Q: The target is a tetrapyrrole methylase domain-containing protein from Turicibacter: MEMLKIGVDLRAVFQMNEVCEGTYVKGVLFSFLQQLMKFNHQIIEIFIFSADNPSISPMVFESLSVHQLNIDKVIFTGGESLISYLQALEVEVYFSADEFMVAKAQAVGILAGVISNKIPISTLSIAFDHRLFLDQVTYSGLGKWIPLLGYIQQQDKQSLSIELMTTRSYSVDRWIKELFKDAQCKINAVCFIASGKGADLMELYNVHIYFEGEQREPLSPLPNSECILNIDF

The starting design is an 83-residue minibinder: SLVLILEFLDDGTSRLLAINEDGKYEPITDSHLYEIAKDFLDIFDGSSDKAKKFIRKVVKDEEQRKKALEFVDELEKELEEER

Folding the sequences together gives this model.
């Protein structure tokens, strides 16, 4: 199985504005990354990215060590070059609280999710905008990401909550149903929000990671479309 | 803005929840049931059979389910009269 390459913003790993006993405080995705560590260097590869000056590197590595998150690939990009690094390292999934960077990653075909500022208590909530799936092959990482989520669910059903966001009147390609079914990844809920904005969903329904859909609207019904509400998950 | 959530439960059933603008759960009202019937008819391109099948799946409360099914019938009749 080819490894899934996952990039994560340093600010999702640690709360960079808070230091306790000489190390950074755990961020939104810290516990989830800890859960993923058993797959690291086997079926996934995790890269931490920072736009900060490399001079913070000693404290970053000390924080990783103290908190027992042994991620050894930390990249200091210096700002505007992030996309070039993601592409050069063939990163397939990317997470950041910076909506601008997430949008830029998506524009080059990287599956990218926006991170909430809310720390998960016990269950990580991951929501997908159904419009993300309007083009079957836009995001090469989907075929590896969804099965990984399904595998985590099978080990601990309460560790993840998977949601699909819609505005009520959208059809989805049957490919979405097949992808989730083949991956044995259950959708725990469908969320109907009239605004169609993931930010509203994240605000109202404790979503920690939101994979935003493309802002394009379909001009006509998609081939093999079916109503999202007919999909048994 | 109201968020409606369809949860898929471990026993193979579903339930419908409503969250208000403050992020708090609120009871499903007759007004919610009417909007659900209207939205599901729109989603299923006016097919009352498909909308009703889905309502039976997701509205667990027997009385609320009956009301929602009746609203589908009322809306279907209104749509045909519009034409």
């Amino acid at each position: 199985m080819e490894m899934l390459k996952i990039g994560v913003d340093l600010r999702a790993v640690f709360q960079m504005n808070e230091v306790c006993e000489g190390t950074y405080v755990k961020g939104v995705l810290f516990s989830f990354l800890q859960q993923l560590m058993k797959f690291n260097h086997q079926i996934i590869e995790i890269f931490i990215f920072s736009a900060d000056n490399p001079s913070i590197s000693p404290m970053v590595f000390e924080s990783l060590s103290v908190h027992q998150l042994n991620i050894d690939k930390v990249i200091f990009t210096g700002g505007e070059s992030l996309i070039s690094y993601l592409q050069a390292l063939e990163v397939e999934v990317y997470f950041s609280a910076d909506e601008f960077m997430v949008a830029k990653a998506q524009a080059v075909g990287i599956l990218a999710g926006v991170i909430s500022n809310k720390i998960p208590i016990s269950t990580l909530s991951i929501a997908f905008d159904h419009r993300l799936f309007l083009d079957q092959v836009t995001y090469s990482g989907l075929g590896k990401w969804i099965p990984l989520l399904g595998y985590i669910q099978q080990q601990d059903k309460q560790s993840l909550s998977i949601e699909l966001m819609t505005t009520r009147s959208y059809s989805v390609d049957r490919w979405i149903k097949e992808l989730f079914k083949d991956a044995q990844c259950k959708i725990n809920a469908v969320c109907f929000i009239a605004s169609g904005k993931g930010a509203d969903l994240m605000e109202l329904y404790n979503v920690h990671i939101y994979f935003e859909g493309e802002q394009r609207e379909p001009l006509s019904p998609l081939p093999n479309s079916e109503c999202i509400l007919n999909i048994d998950f | 803005s109201l968020v409606l959530i369809l949860e898929f439960l471990d026993d193979g059933t579903s339930r419908l929840l409503a969250i208000n603008e403050d992020g708090k759960y609120e009871p499903i009202t007759d007004s919610h049931l009417y909007e659900i019937a209207k939205d599901f008819l729109d989603i299923f391109d006016g097919s009352s059979d498909k909308a009703k099948k889905f309502i039976r799946k997701v509205v667990k409360d027997e009385e609320q389910r009956k009301k929602a099914l009746e609203f589908v019938d009322e809306l279907e009749k209104e749509l045909e009269e519009e034409r």

How does it sit on the target?

A: All structures and outcomes here are computed, and none is backed by experiment. The binder's first strand pairs with the target, the backbones of L4, L6 and F8 hydrogen-bonding to target F192, V190 and N188. Binder V3 rests on target I193 and L204, while I5 and I19 meet target Y205. From the binder's helices, F40, I43 and F54 gather around target L229, and D39 and K57 form salt bridges with target R168 and D232.

Q: Should I to Q at position 5, with E to Y at position 21, be avoided?

A: Yes, predicted binding drops sharply. Binder I5 lies against target C191 and Y205, while loop residue E21 only grazes target L204. The variant cannot be placed reliably. Polar glutamine may suit that hydrophobic patch poorly, though the trial doesn't separate the edits.

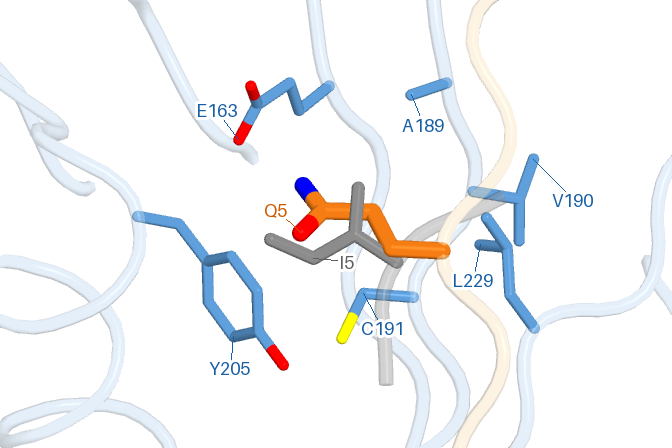
I to Q at position 5, with the old side chain gray, the new one orange, and target residues including C191 and Y205 blue. In every panel, a dashed line is a polar contact in that particular model; the description keeps to bonds found in a majority of the models.

Q: What is the impact of L to R at position 4, I to L at position 43 and F to Y at position 54?

A: Predicted binding strength decreases greatly. In the starting design, L4 covers target F192, and I43 and F54 touch target L229. Adding a charge and a hydroxyl to these greasy contacts could explain why no dependable pose emerges.

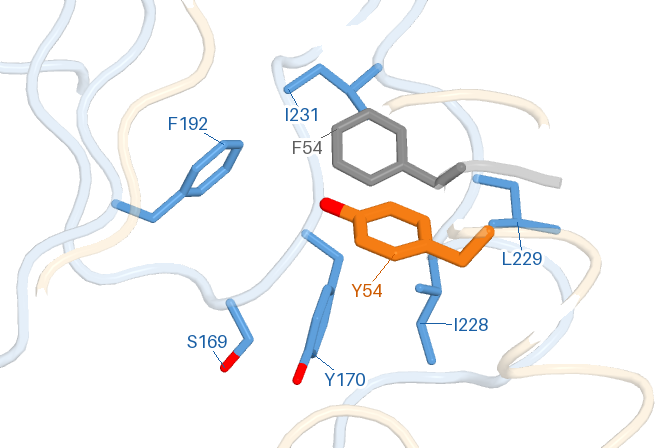
F to Y at position 54, near target F192 and L229.

Q: Would F to S at position 8, G to V at position 23 and K to R at position 57 disrupt binding?

A: Yes, modelled binding is severely disrupted, and the pose is uncertain. Binder F8 nestles against target N188, A189, V190 and F233, a surface serine is too small to cover. That seems the likeliest cause, since G23 only brushes target L204 and arginine keeps the charge that K57 offers target D232.

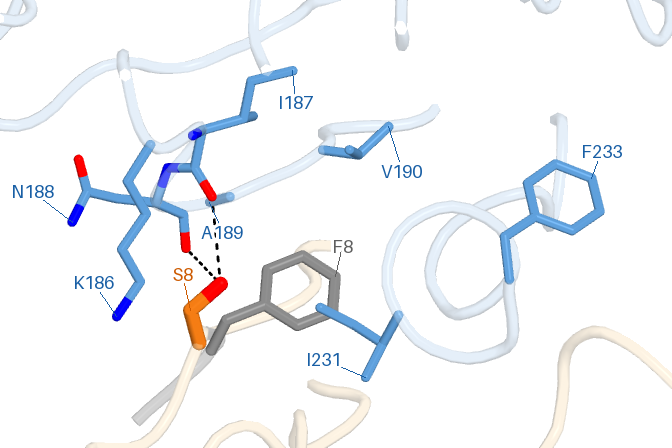
F to S at position 8, near target N188, A189, V190 and F233.

Q: With E to A at position 7 alone, is binding tighter or looser than in the current lead?

A: Far looser, by prediction, with no settled pose. Binder E7 sits in the pairing strand but only skims target N188, A189 and Y205, so its contacts don't explain the loss. Alanine's weak preference for strands may contribute.

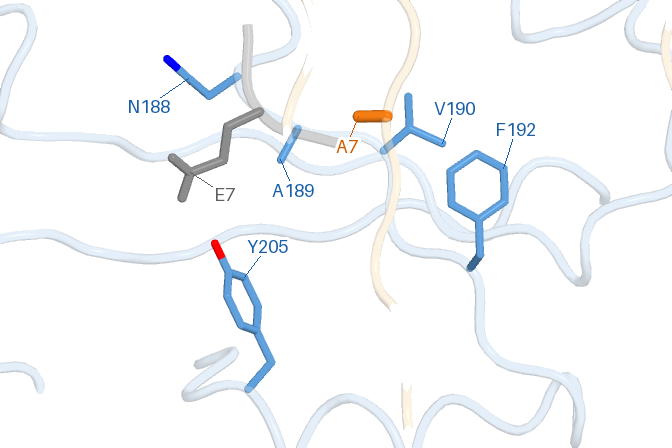
E to A at position 7, overlaid on the earlier pose near target N188, A189 and Y205.

Q: Does D to I at position 39, with D to K at position 42, bind more tightly than the current lead?

A: Yes, it is predicted to bind more tightly, and it becomes the current lead. Both edits are in the binder's first helix. D39 gives up its salt bridge with target R168, and I39 lightly touches target F192 and A194. Where D42 hardly reached target S169, K42 lies against target A194 and hydrogen-bonds to its backbone.

The pose shifts, bringing binder L6 onto target F192 and letting binder Y25 pack and hydrogen-bond with target Y205. The new seating apparently outweighs the lost salt bridge, but neither edit can be credited alone.

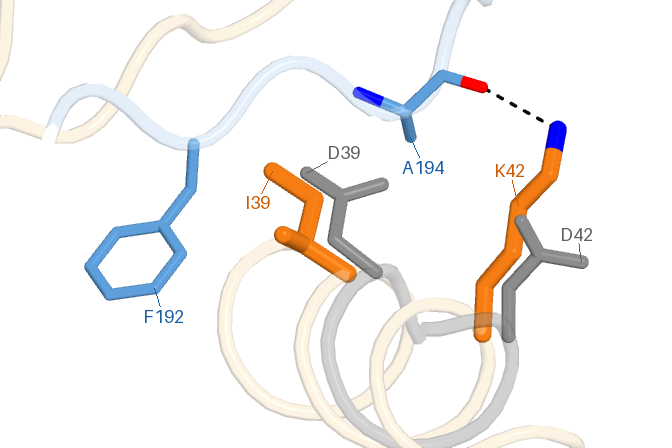
D to I at position 39 and D to K at position 42, near target F192 and A194, with the old binder overlaid on the new pose.

Q: Should I to V at position 5, G to M at position 23 and F to L at position 40 be avoided?

A: As a set, yes: computed binding falls steeply, without a clear pose. Binder I5 contacts target C191 and Y205, and F40 now sits on target F192, so shrinking both may loosen the packing. Methionine also adds bulk where G23 just reaches target L204.

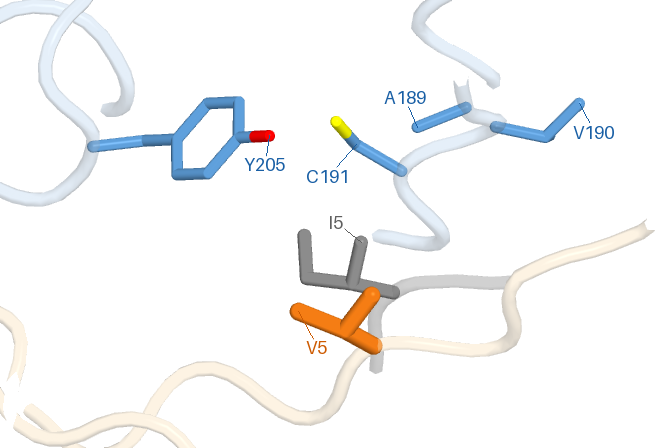
I to V at position 5, overlaid on the earlier pose near target C191 and Y205.

Q: What is the effect of I to E at position 5, F to P at position 8 and V to T at position 58?

A: Expected binding is much weaker, and placement is unreliable. Glutamate brings a charge to target C191 and Y205. Proline removes the F8 ring and a backbone NH where the binder pairs with target N188. Either could unseat the strand, whereas V58, in the second helix, has no lasting target contact.

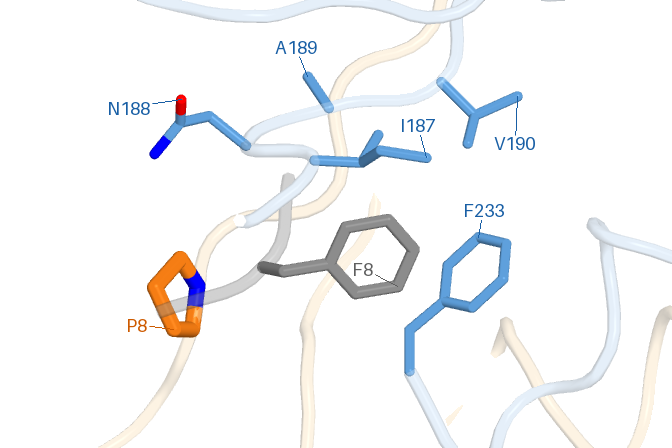
F to P at position 8, overlaid on the earlier pose near target N188, V190 and F233.

Q: Would L to S at position 4, with I to W at position 39, disrupt binding?

A: Yes, the prediction is far worse, with no trustworthy pose. Binder L4 presses on target F192, and I39 brushes the same ring. Serine probably leaves it poorly covered, and tryptophan may crowd it.

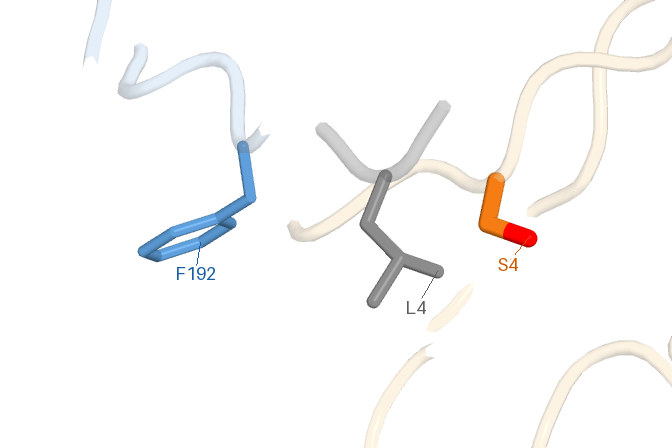
L to S at position 4, overlaid on the earlier pose beside target F192.

Q: Is binding tighter or looser with F to A at position 8, G to L at position 23 and I to L at position 43?

A: Much looser, as modelled, and the pose is unresolved. Alanine removes the ring that reaches target V190 and F233, a plausible cause. But binder I43 now fits against target R168, S169 and F192, where a change in branching could matter, as could bulk at position 23 near target L204.

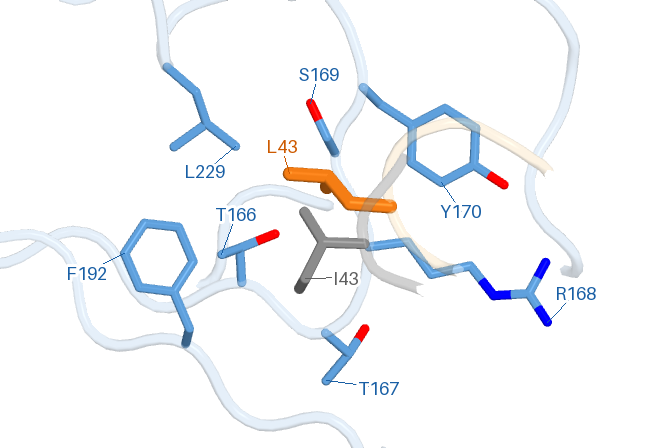
I to L at position 43, overlaid on the earlier pose near target R168, S169 and F192.

Q: Does I to V at position 5, with E to D at position 7, bind more tightly?

A: No, it is predicted to bind far less tightly. Binder V5 still meets target C191 and Y205, and D7, like E7, skims target N188 and A189. Elsewhere, binder L6 loses its packing against target F192. These changes hardly explain so large a drop, though aspartate tends to favor strands less than glutamate does.

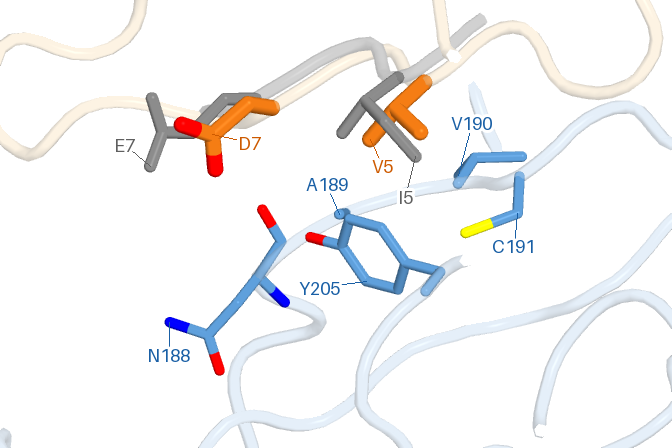
I to V at position 5 and E to D at position 7, near target N188, A189, C191 and Y205.

Q: Should Y to P at position 25 be avoided?

A: No, it boosts predicted binding and joins I39 and K42 in the current lead. In the binder's third strand, P25 keeps the packing against target Y205 but loses tyrosine's hydrogen bond to it. Binder D10 also gains a salt bridge with target K157. The hydrogen bond seems dispensable, and proline may help by stiffening the local backbone.

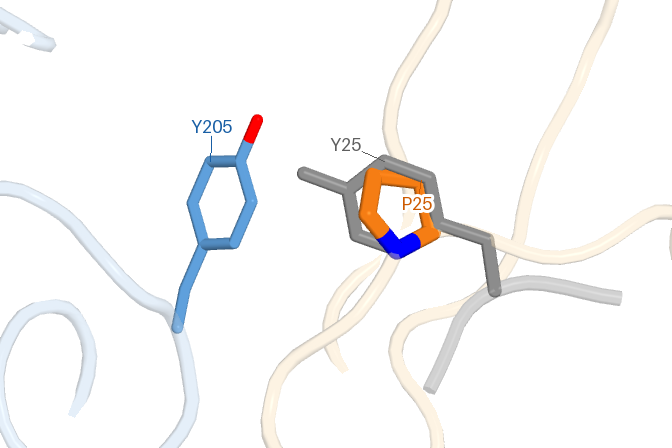
Y to P at position 25, beside target Y205.

Q: What is the impact of L to I at position 2, L to Q at position 9 and F to N at position 44?

A: Computed binding strength is about the same, so the current lead stays. Binder position 2 still only grazes target F192 and I193, and Q9 picks up a faint touch on target K186. N44 trades phenylalanine's packing against target S169, C227 and L229 for a hydrogen bond to S169. Neighbors may compensate: binder F54 gains contact with target S169 and C227, while I43 exchanges packing on S169 for target T167.

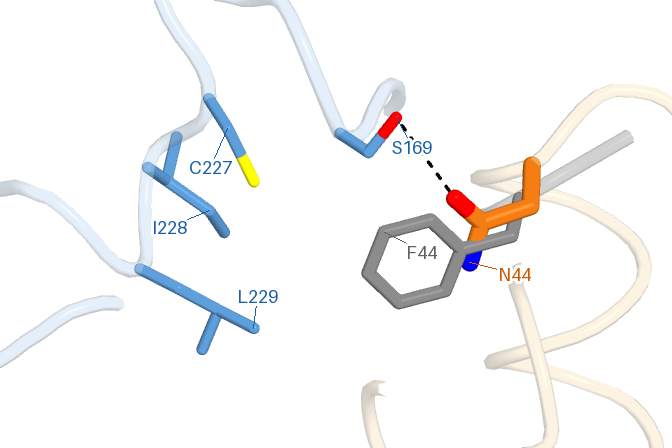
F to N at position 44, near target S169, C227 and L229.

Q: Would E to I at position 7, with F to L at position 8, disrupt binding?

A: Yes, predicted binding suffers badly, leaving no convincing pose. Leucine is hydrophobic but may not span target A189, V190 and F233 as F8 does. Binder E7 makes only glancing contacts, yet replacing it alone with alanine is also costly, so either edit could be responsible.

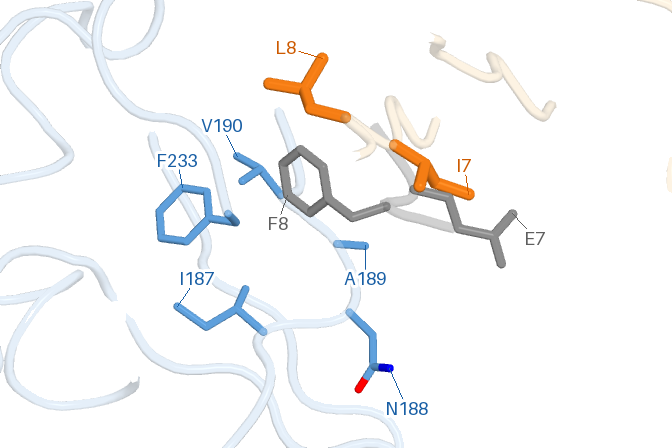
E to I at position 7 and F to L at position 8, overlaid on the earlier pose near target N188, V190 and F233.

Q: Does L to G at position 4 make binding tighter or looser?

A: Far looser in the prediction, with no reliable placement. Binder L4 holds target F192 through both side chain and backbone. Glycine removes the side chain and probably makes the pairing strand too flexible. This single edit shows that position 4 matters by itself.

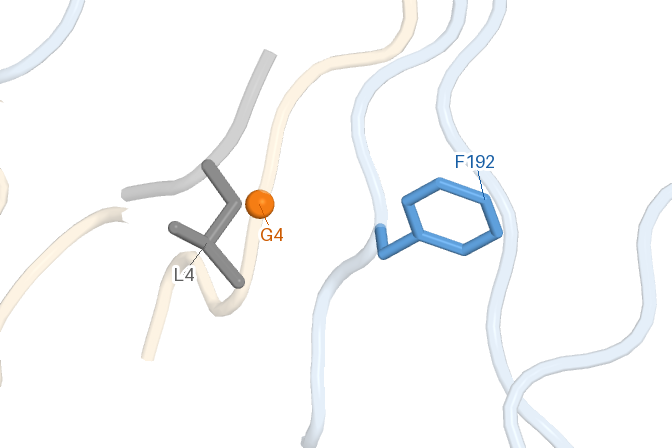
L to G at position 4, beside target F192.

Q: Does L to Y at position 4, with F to Y at position 54, bind more tightly?

A: No, expected binding is much weaker, and the pose is in doubt. Binder L4 and F54 both touch target F192 in the current lead, and F54 also meets target L229. Tyrosine may be too bulky at position 4 or bury an unpaired hydroxyl at position 54.

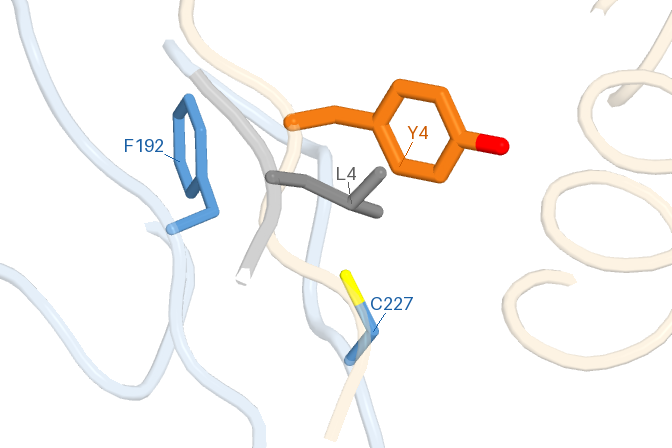
L to Y at position 4, near target F192 and C227.

Q: Should I to F at position 5, D to W at position 45 and K to I at position 53 be avoided?

A: No, together they improve predicted binding and become the current lead. Binder F5 keeps target C191 and Y205 and extends to E163 and A189. In a binder loop, W45 replaces a salt bridge to target R168 with packing against R168, Y170, P218, S220 and P221, plus a hydrogen bond to the target's S169 backbone. Position 53 has no stable target contact before or after.

Binder K42 also gains packing on target R168, while F8 loses its packing on target N188. The larger rings plausibly fill unused surface, though their shares can't be separated.

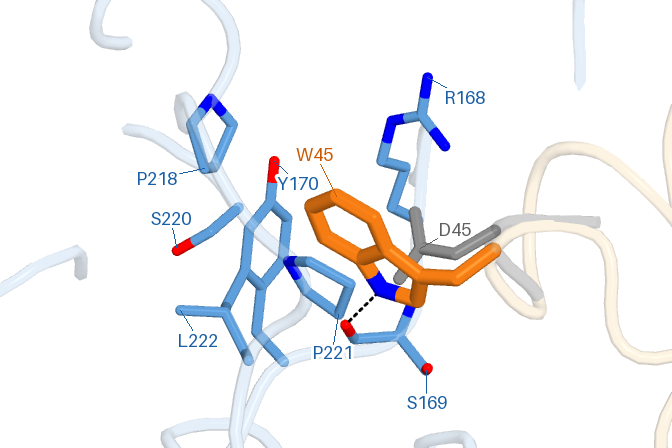
D to W at position 45, near target R168, Y170, P218 and P221, with the old binder overlaid on the new pose.

Q: Which design is best overall?

A: The current lead, carrying F5, P25, I39, K42, W45 and I53: SLVLFLEFLDDGTSRLLAINEDGKPEPITDSHLYEIAKIFLKIFWGSSDKAKIFIRKVVKDEEQRKKALEFVDELEKELEEER

Its interface is confidently modelled, and it is predicted to bind far better than the start.

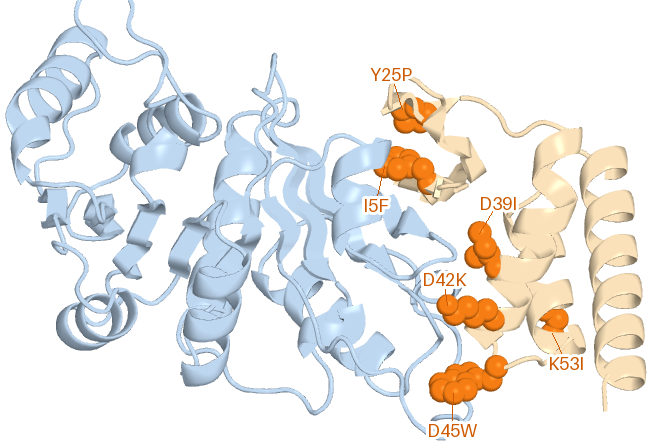
The whole final complex, with the target pale blue, the binder pale orange, and side chains that differ from the start as orange spheres.

Q: What does this target want from a binder?

A: The predictions favor a strand paired along target N188 to F192, with leucine at position 4 against F192, a large hydrophobic residue at 5 against C191 and Y205, and phenylalanine at 8 against V190 and F233. They also favor keeping binder E7, despite its sparse contacts, and proline at 25 beside target Y205.

From the helices, they favor hydrophobic I39, F40, I43 and F54 around target F192, with K42 reaching the target's A194 backbone. Tryptophan at 45 suits the target loops around Y170 and P221. The salt bridges to target R168 appear replaceable, as does binder F44.

They disfavor glycine at position 4 and alanine at 7. On the less certain evidence of combined edits, they also disfavor smaller, polar or charged residues at 4, 5 and 8, proline in the pairing strand, and tyrosine at 54.